# Swapping antibody side chains against hydroxymyristoyl-ACP dehydratase

Target, hydroxymyristoyl-ACP dehydratase from a gammaproteobacterium: MVNDSVNLRVAVSHPCFPGHFPGNPIVPGVVILDMVTENILARYPGCRISGFPKVKFLSPLSPDIEFLLTWEERPDGDIDFYCDTENLRLVQGRIRLDKTR

Starting antibody Fv: VH: QVQLVQSGAEVKKPGSSVKVSCKAFGGTFTDYTISWVRQAPGQGLEWMGRIDPEDGETNYAQKFQGRVTLIADKSTNTAYMELSSLRSEDTAVYYCAGAPRLTPRISFGIWGQGTMVTVSS VL: DIQMTQSPSSLSASVGDRVTITCRASQGIYKLLAWYQQKPEKAPKSLIYAASTLKSGVPSRFSGSGSGTDFTLTISSLQPEDFATYYCQQLLSSPATFGGGTKVEIK

Backbone model:
């Protein structure tokens, strides 16, 4: 069952693009994961990411292309997440949460 | 770019069944889930059910459970919708619509042209 | 089942008008809502997904907003080709229900 969703975008002005490929800017996978974790953690105060048991990148993301992040809590406490555009899945994976204190 | 082409219009008597086909062209059929949506004359859109052509898994609206059967034939890239025990209120245009299997919560991005089914005595 | 209530059921407007159509879900659906345009005797056409993201090729005068239960489709400057019926659809759960539709007529 979906627990939440948010629309996200990486602006063409983002500092990840200079030097990341002249004439063909692509959002690095780590930038997408950083956005995912930031948005999910905002909904889970007192938690931190302790790992990514699964991550599968399926399609590249270009600057300024809006995508939808959705996620579901698993019975074991891990979070399954999905990032989607109009016709393509960008990335899917699983994050593990631990309490910070 | 997948295109969906449906079978032609049908005129049926009450109590009979109808089977509408939806053939996919120009892409990988199993990359999509196929939903069936009907529209009675002058009325809105009504979701009937969905099939995943990869494994044949189906999901039906409760209103149609027991009367609708969805089938996907991977070898011919064709989905079928069979509706039994037809009544006059089943008179409608029946659409097949596709959503990418991996992004099912986005939208129905491709649609067949529709098949008019008229049920009259 | 999740009920989707659209309003108004119909409206008339002039070319250049700003048109607003609303859709309300009977329970929270997050941003899992699509908008469609349907012209007479044609299949519906996807306009917006994820409540606010324009489908490729859709004119920028179309916009969507909302989250949870209340959603809005806006046409900022109505054009003659926008005469159509518009539907919302929830994509949270099966059955993937549609709103009742809003017919937009050009004066």
């Amino acid at each position: 069952m979906v627990n939440d969703s948010v629309n996200l975008r990486v602006a063409v002005s983002h500092p990840c693009f200079p030097g990341h490929f002249p004439g063909n800017p692509i959002v690095p996978g780590v930038v997408i994961l950083d956005m995912v974790t930031e948005n999910i953690l905002a909904r889970y105060p007192g938690c931190r990411i302790s790992g990514f048991p699964k991550v599968k990148f399926l399609s590249p993301l270009s600057p300024d292309i809006e995508f939808l992040l959705t996620w579901e809590e698993r019975p074991d406490g891990d979070i399954d997440f999905y990032c989607d555009t109009e016709n393509l899945r960008l990335v899917q994976g699983r994050i593990r949460l631990d309490k910070t204190r | 770019q997948v295109q969906l082409v449906q079978s032609g219009a049908e005129v049926k008597k009450p109590g009979s069944s109808v089977k509408v086909s939806c053939k996919a062209f120009g892409g990988t059929f199993t990359d999509y889930t196929i939903s069936w949506v009907r529209q009675a004359p002058g009325q809105g859109l009504e979701w009937m059910g969905r099939i995943d052509p990869e494994d044949g898994e189906t999901n039906y609206a409760q209103k149609f459970q027991g009367r609708v059967t969805l089938i996907a034939d991977k070898s011919t890239n064709t989905a079928y919708m069979e509706l039994s025990s037809l009544r006059s209120e089943d008179t409608a245009v029946y659409y097949c619509a596709g959503a990418p299997r991996l992004t099912p919560r986005i939208s129905f991005g491709i649609w067949g042209q529709g098949t008019m089914v008229t049920v009259s005595s | 089942d999740i009920q989707m209530t659209q309003s108004p059921s119909s409206l008339s407007a002039s070319v250049g008008d700003r048109v607003t159509i609303t859709c309300r879900a009977s329970q929270g659906i997050y941003k899992l809502l699509a908008w469609y345009q349907q012209k007479p005797e044609k299949a519906p056409k996807s306009l917006i997904y994820a409540a606010s993201t324009l489908k490729s090729g859709v004119p920028s005068r179309f916009s969507g907003s909302g989250s949870g239960t209340d959603f809005t489709l806006t046409i900022s400057s109505l054009q003659p080709e926008d005469f159509a019926t518009y539907y919302c659809q929830q994509l949270l759960s099966s059955p993937a229900t549609f709103g009742g539709g809003t017919k937009v007529e050009i004066k």

The site spans the target's N-terminal stretch from V2 to N7, the strand and loop from D84 to R89, and nearby L58, E66, L68 and T70. Numbering is sequential along each chain, not by an antibody scheme.

Nothing here is measured in a lab: the structures are computed, and each swap is judged by how a prediction rates the interface. Every round modifies the running best and is compared with it.

## Round 1: light-chain Y30→N

Light-chain Y30→N, in CDR-L1, brings a predicted gain. The starting antibody cannot be placed reliably on the target, whereas the variant settles with N30 against target D4. A small polar side chain may suit this acidic neighbour better than a bulky ring, though there are no earlier contacts to compare. The variant becomes the running best.

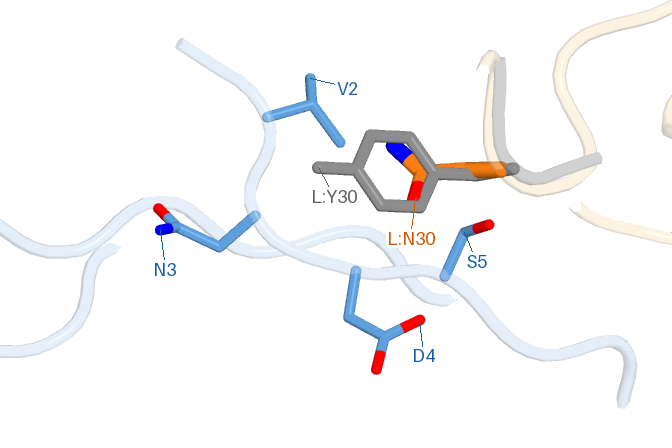
Light-chain Y30→N beside target V2 to S5, with the old side chain gray, the new one orange and target residues blue. Here and below, any dashes link polar atoms that lie close in one sampled model; a bond that most other predictions lack is treated as absent in the text.

## Round 2: light-chain T53→P

Light-chain T53→P, in CDR-L2, leaves the prediction about level. Threonine hydrogen-bonds to target N7 and E66, while proline only rests against them. Light-chain K31 also loses its bond to target N7 and picks up contact with V6. New packing may offset the lost bonds. T53 stays.

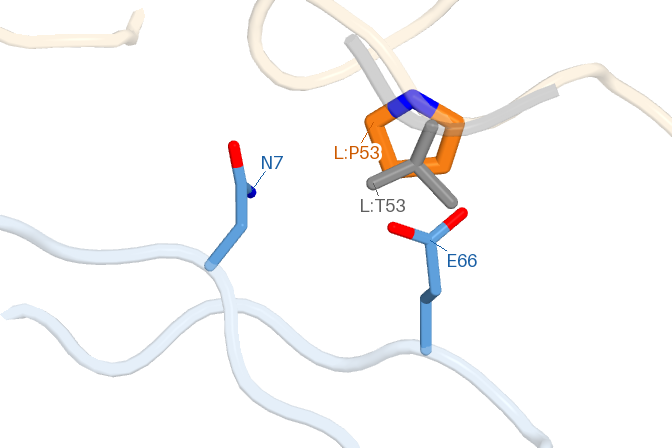
Light-chain T53→P with target N7 and E66.

## Round 3: light-chain K31→I

With light-chain K31→I, the design comes out ahead in the prediction. Isoleucine keeps the backbone hydrogen bond to target S5 and gives up lysine's bond to N7, but extends its packing from N7 alone to S5, V6 and L68 too. This broader, more hydrophobic fit appears to outweigh even two further losses: light-chain Y49's contact with target T85 and light-chain T53's bond to target N7. The swap is kept.

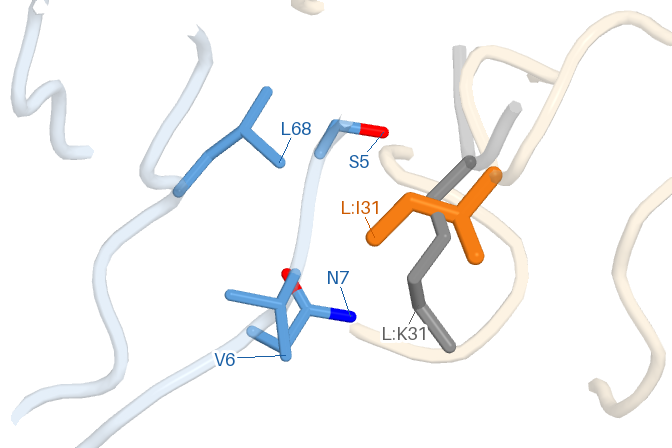
Light-chain K31→I with target S5, V6, N7 and L68.

## Round 4: light-chain L92→D

Light-chain L92→D, in CDR-L3, is expected to hurt. Leucine lies against target V2, which aspartate hardly reaches. A carboxylate probably makes a poor neighbour for this hydrophobic side chain, so L92 remains.

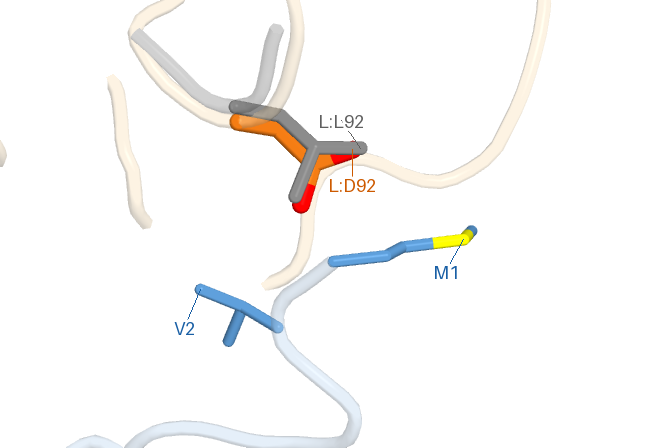
Light-chain L92→D with target M1 and V2.

## Round 5: heavy-chain I106→G

Heavy-chain I106→G, in CDR-H3, gives a large predicted loss. Isoleucine sits against target E86; with glycine, the antibody no longer finds a dependable placement. Glycine removes the side chain and frees the backbone, and either could unsettle the loop. The swap is dropped.

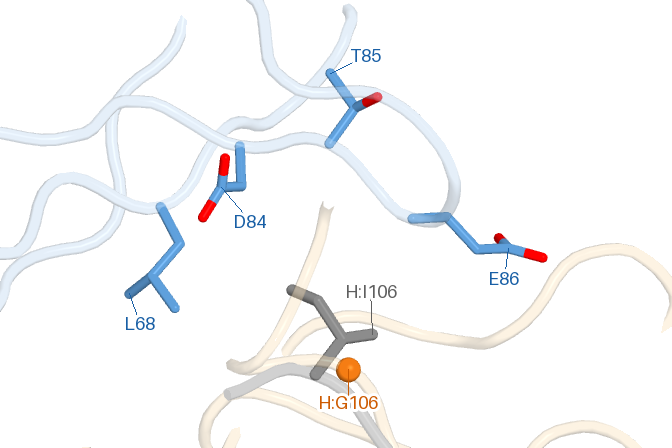
Heavy-chain I106→G, laid onto the earlier design's pose, with target L68 and D84 to E86.

## Round 6: heavy-chain I106→M

Heavy-chain I106→M comes out behind in the prediction. Methionine reaches target L68, D84 and T85 as well as E86, and heavy-chain T103 gains a hydrogen bond to the E86 backbone. However, light-chain I31 loses its bond to target S5, and light-chain Y49 and S56 lose bonds to target E86. The longer side chain may gain its contacts by nudging the light chain out of place. I106 stays.

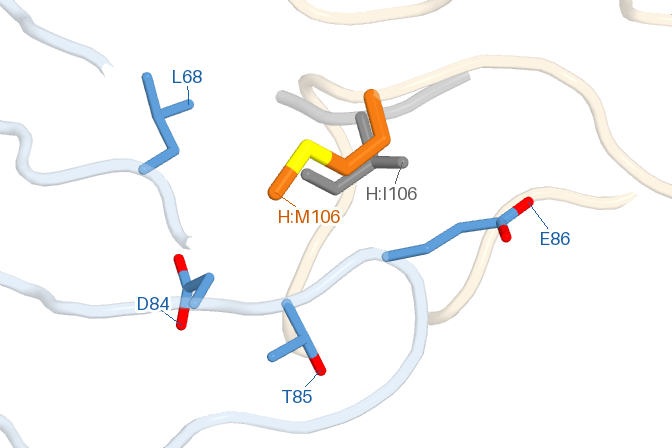
Heavy-chain I106→M with target L68 and D84 to E86.

## Round 7: heavy-chain A99→T and G109→P, light-chain I31→N

Together, heavy-chain A99→T and G109→P and light-chain I31→N are expected to help. Neither heavy-chain position touches the target steadily, before or after, although both could shape CDR-H3. Light-chain N31 packs less widely than isoleucine, but keeps the backbone bond to target S5 and adds hydrogen bonds to S5 and N7. An amide, able to both donate and accept, plausibly suits this polar strand. No single swap can take the credit, and all three carry forward.

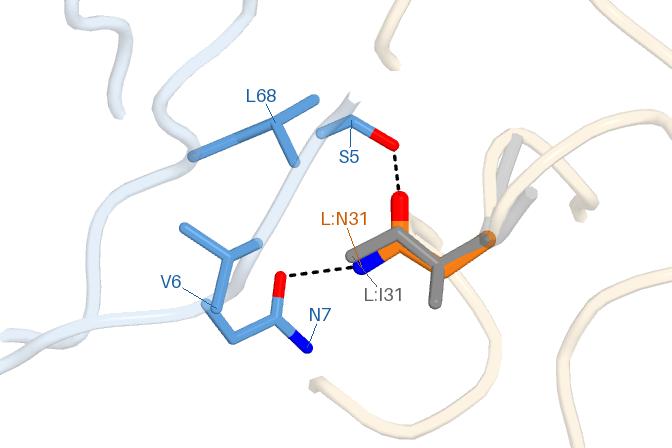
Light-chain I31→N with target S5, V6, N7 and L68.

## Round 8: heavy-chain S107→T

Heavy-chain S107→T falls far behind in the prediction. Neither residue makes lasting contact with the target, and light-chain L92's loss of contact with target M1 hardly explains so large an effect. The extra methyl group might crowd CDR-H3. The running best keeps serine.

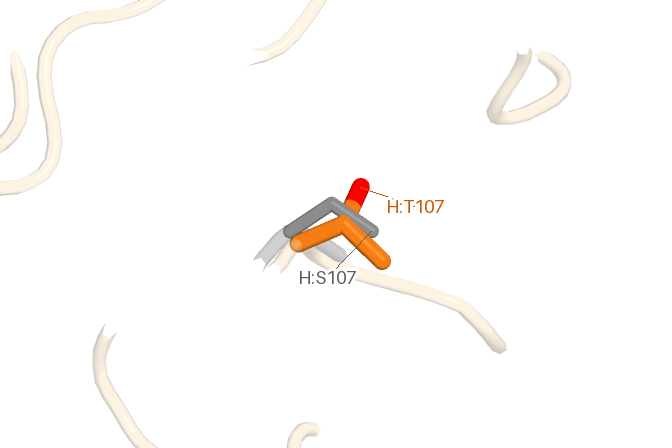
Heavy-chain S107→T, with no target residue close enough to draw.

## Round 9: heavy-chain T103→D, light-chain Y49→G and L92→A

Combining heavy-chain T103→D with light-chain Y49→G and L92→A produces a large predicted loss. Beforehand, T103 meets target D84 and L88, framework Y49 leans on target E86 and bonds to its backbone, and L92 covers target M1 and V2. Afterwards, no reliable complex emerges. Repulsion from acidic D84 and the trimming of two contact side chains are plausible causes, but cannot be separated. None of the swaps is kept.

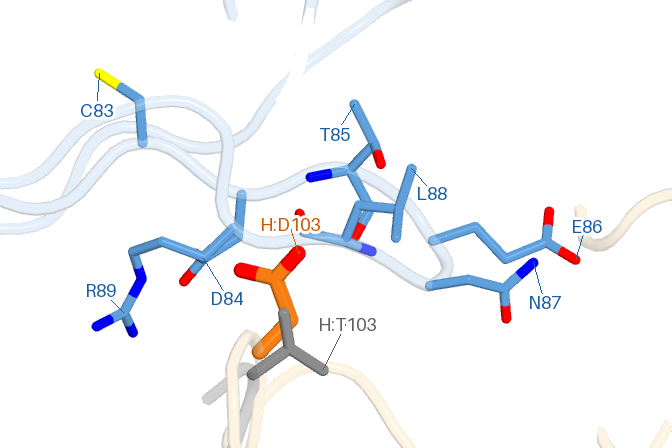
Heavy-chain T103→D, laid onto the earlier design's pose, with target C83 to R89.

## Round 10: heavy-chain R105→F

Heavy-chain R105→F is expected to hurt badly. Arginine lies against target V2, while the phenylalanine variant has no trustworthy placement. A rigid, neutral ring may lack the reach or charge that suits this rather acidic surface. R105 is retained.

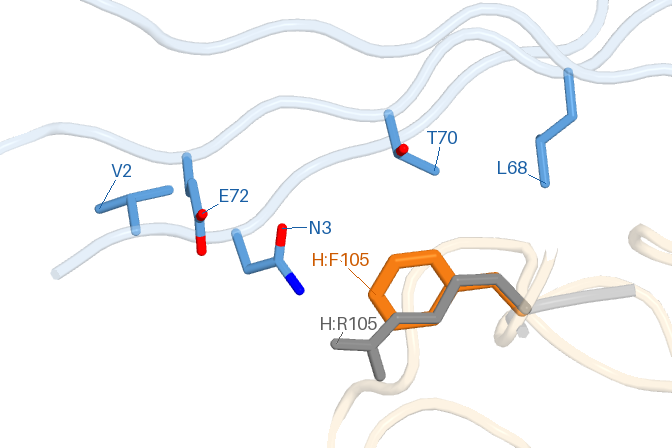
Heavy-chain R105→F with target V2, N3, L68, T70 and E72.

## Round 11: heavy-chain T103→I

Heavy-chain T103→I yields a predicted gain. Threonine touches target D84 and L88; isoleucine keeps D84 and trades L88 for N87 and R89. The larger nonpolar side chain probably fits better along the carbon portions of these polar residues. It joins the running best.

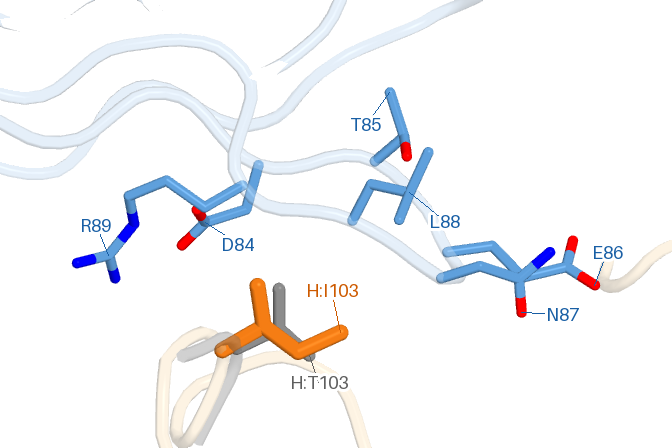
Heavy-chain T103→I with target D84 to R89.

## Round 12: light-chain L92→I

Light-chain L92→I makes little predicted difference. Isoleucine only grazes target V2, and light-chain N31 loses its backbone bond to target S5. Aspartate also gives up most of the V2 contact, so its loss in round 4 may owe more to charge than to missing packing. Leucine stays.

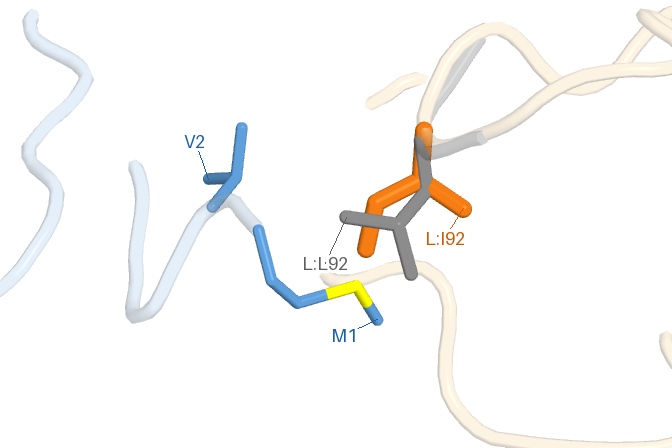
Light-chain L92→I with target M1 and V2.

## Round 13: light-chain S56→Y

For light-chain S56→Y, in CDR-L2, the result is a predicted loss. Serine hydrogen-bonds to target E86 through both backbone and side chain, while tyrosine keeps only the backbone bond. Its hydroxyl likely sits too far out to meet the carboxylate. The swap is set aside.

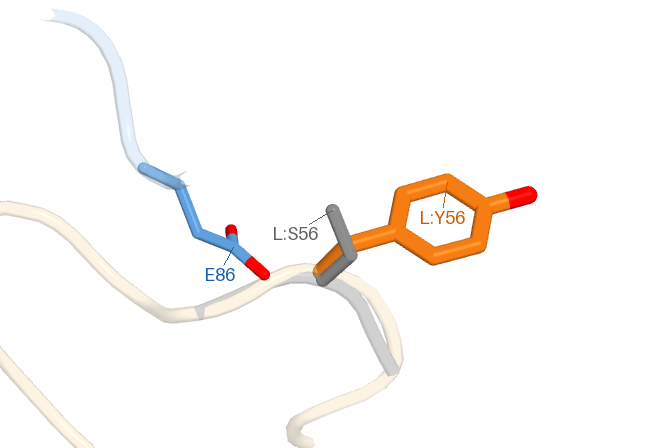
Light-chain S56→Y with target E86.

## Round 14: heavy-chain L102→Y, light-chain N30→M and N31→L

Heavy-chain L102→Y with light-chain N30→M and N31→L comes out behind in the prediction. Y102 preserves the contacts with target R89, and M30 reaches target V2 and N3 besides D4. L31 exchanges side-chain hydrogen bonds to target S5 and N7 for wider packing. Light-chain Y49 gains target T85, but light-chain L32 loses target S5 and L68. The lost contacts may outweigh the new ones, though no swap is isolated. All three are discarded.

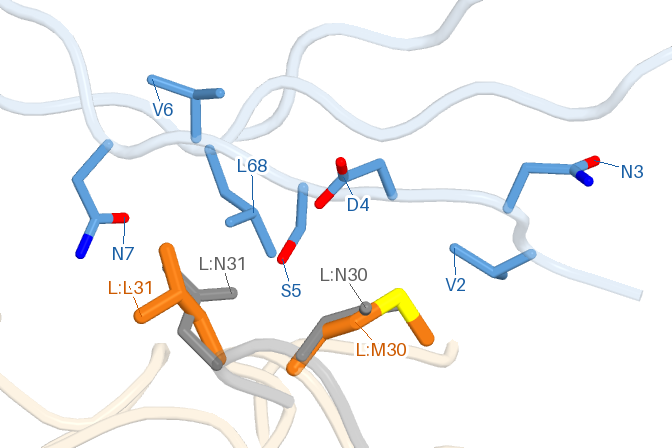
Light-chain N30→M and N31→L with target V2 to N7 and L68.

## Round 15: heavy-chain L102→V

Heavy-chain L102→V is expected to hurt. The backbone hydrogen bond to target R89 survives, but the packing against it disappears, presumably because valine is too short. L102 stays.

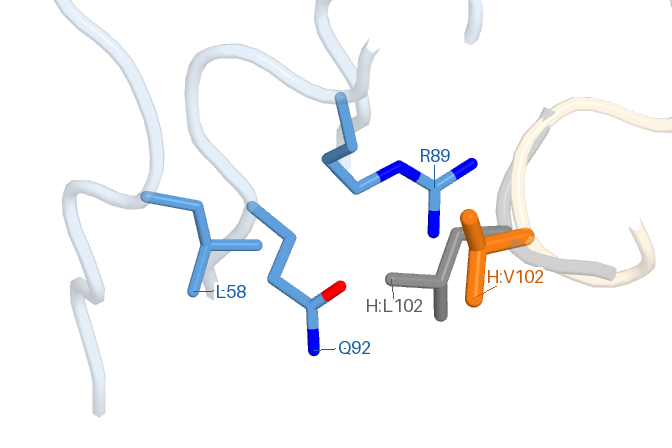
Heavy-chain L102→V with target L58, R89 and Q92.

## The resulting design

The overall best is the design from round 11: VH: QVQLVQSGAEVKKPGSSVKVSCKAFGGTFTDYTISWVRQAPGQGLEWMGRIDPEDGETNYAQKFQGRVTLIADKSTNTAYMELSSLRSEDTAVYYCAGTPRLIPRISFPIWGQGTMVTVSS VL: DIQMTQSPSSLSASVGDRVTITCRASQGINNLLAWYQQKPEKAPKSLIYAASTLKSGVPSRFSGSGSGTDFTLTISSLQPEDFATYYCQQLLSSPATFGGGTKVEIK

It carries heavy-chain A99→T, T103→I and G109→P, and light-chain Y30→N and K31→N. It comes out far ahead of the start in the prediction, with a confidently modelled interface.

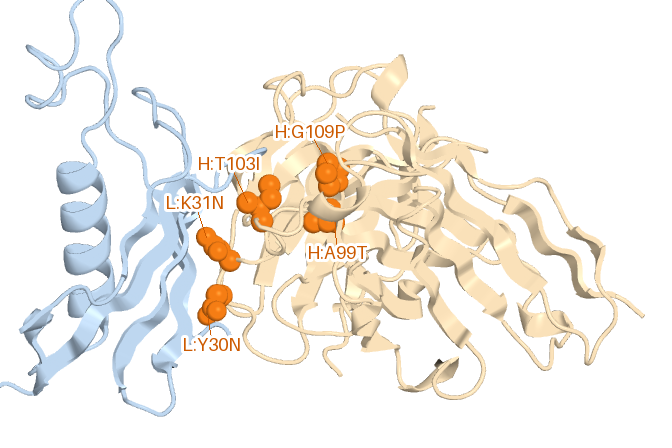
The final complex, with the target pale blue, the antibody pale orange and side chains that differ from the start as orange spheres.

## What this target wants

Along the target's N-terminal strand, the predictions favor a compact asparagine at light-chain 30. At light-chain 31, isoleucine beats lysine, and hydrogen-bonding asparagine belongs to the best combination. Near target V2, they favor arginine at heavy-chain 105 and leucine or isoleucine at light-chain 92.

Across target D84 to R89, they favor aliphatic side chains of suitable length: heavy-chain L102, I103 and I106. Target E86 takes hydrogen bonds from light-chain Y49 and the short hydroxyl side chain of light-chain S56.

The predictions argue against valine at heavy-chain 102, phenylalanine at 105, glycine or methionine at 106 and threonine at 107, and against aspartate at light-chain 92 or tyrosine at 56. Extra contacts alone are a poor guide, so check what each swap costs elsewhere in the modelled interface.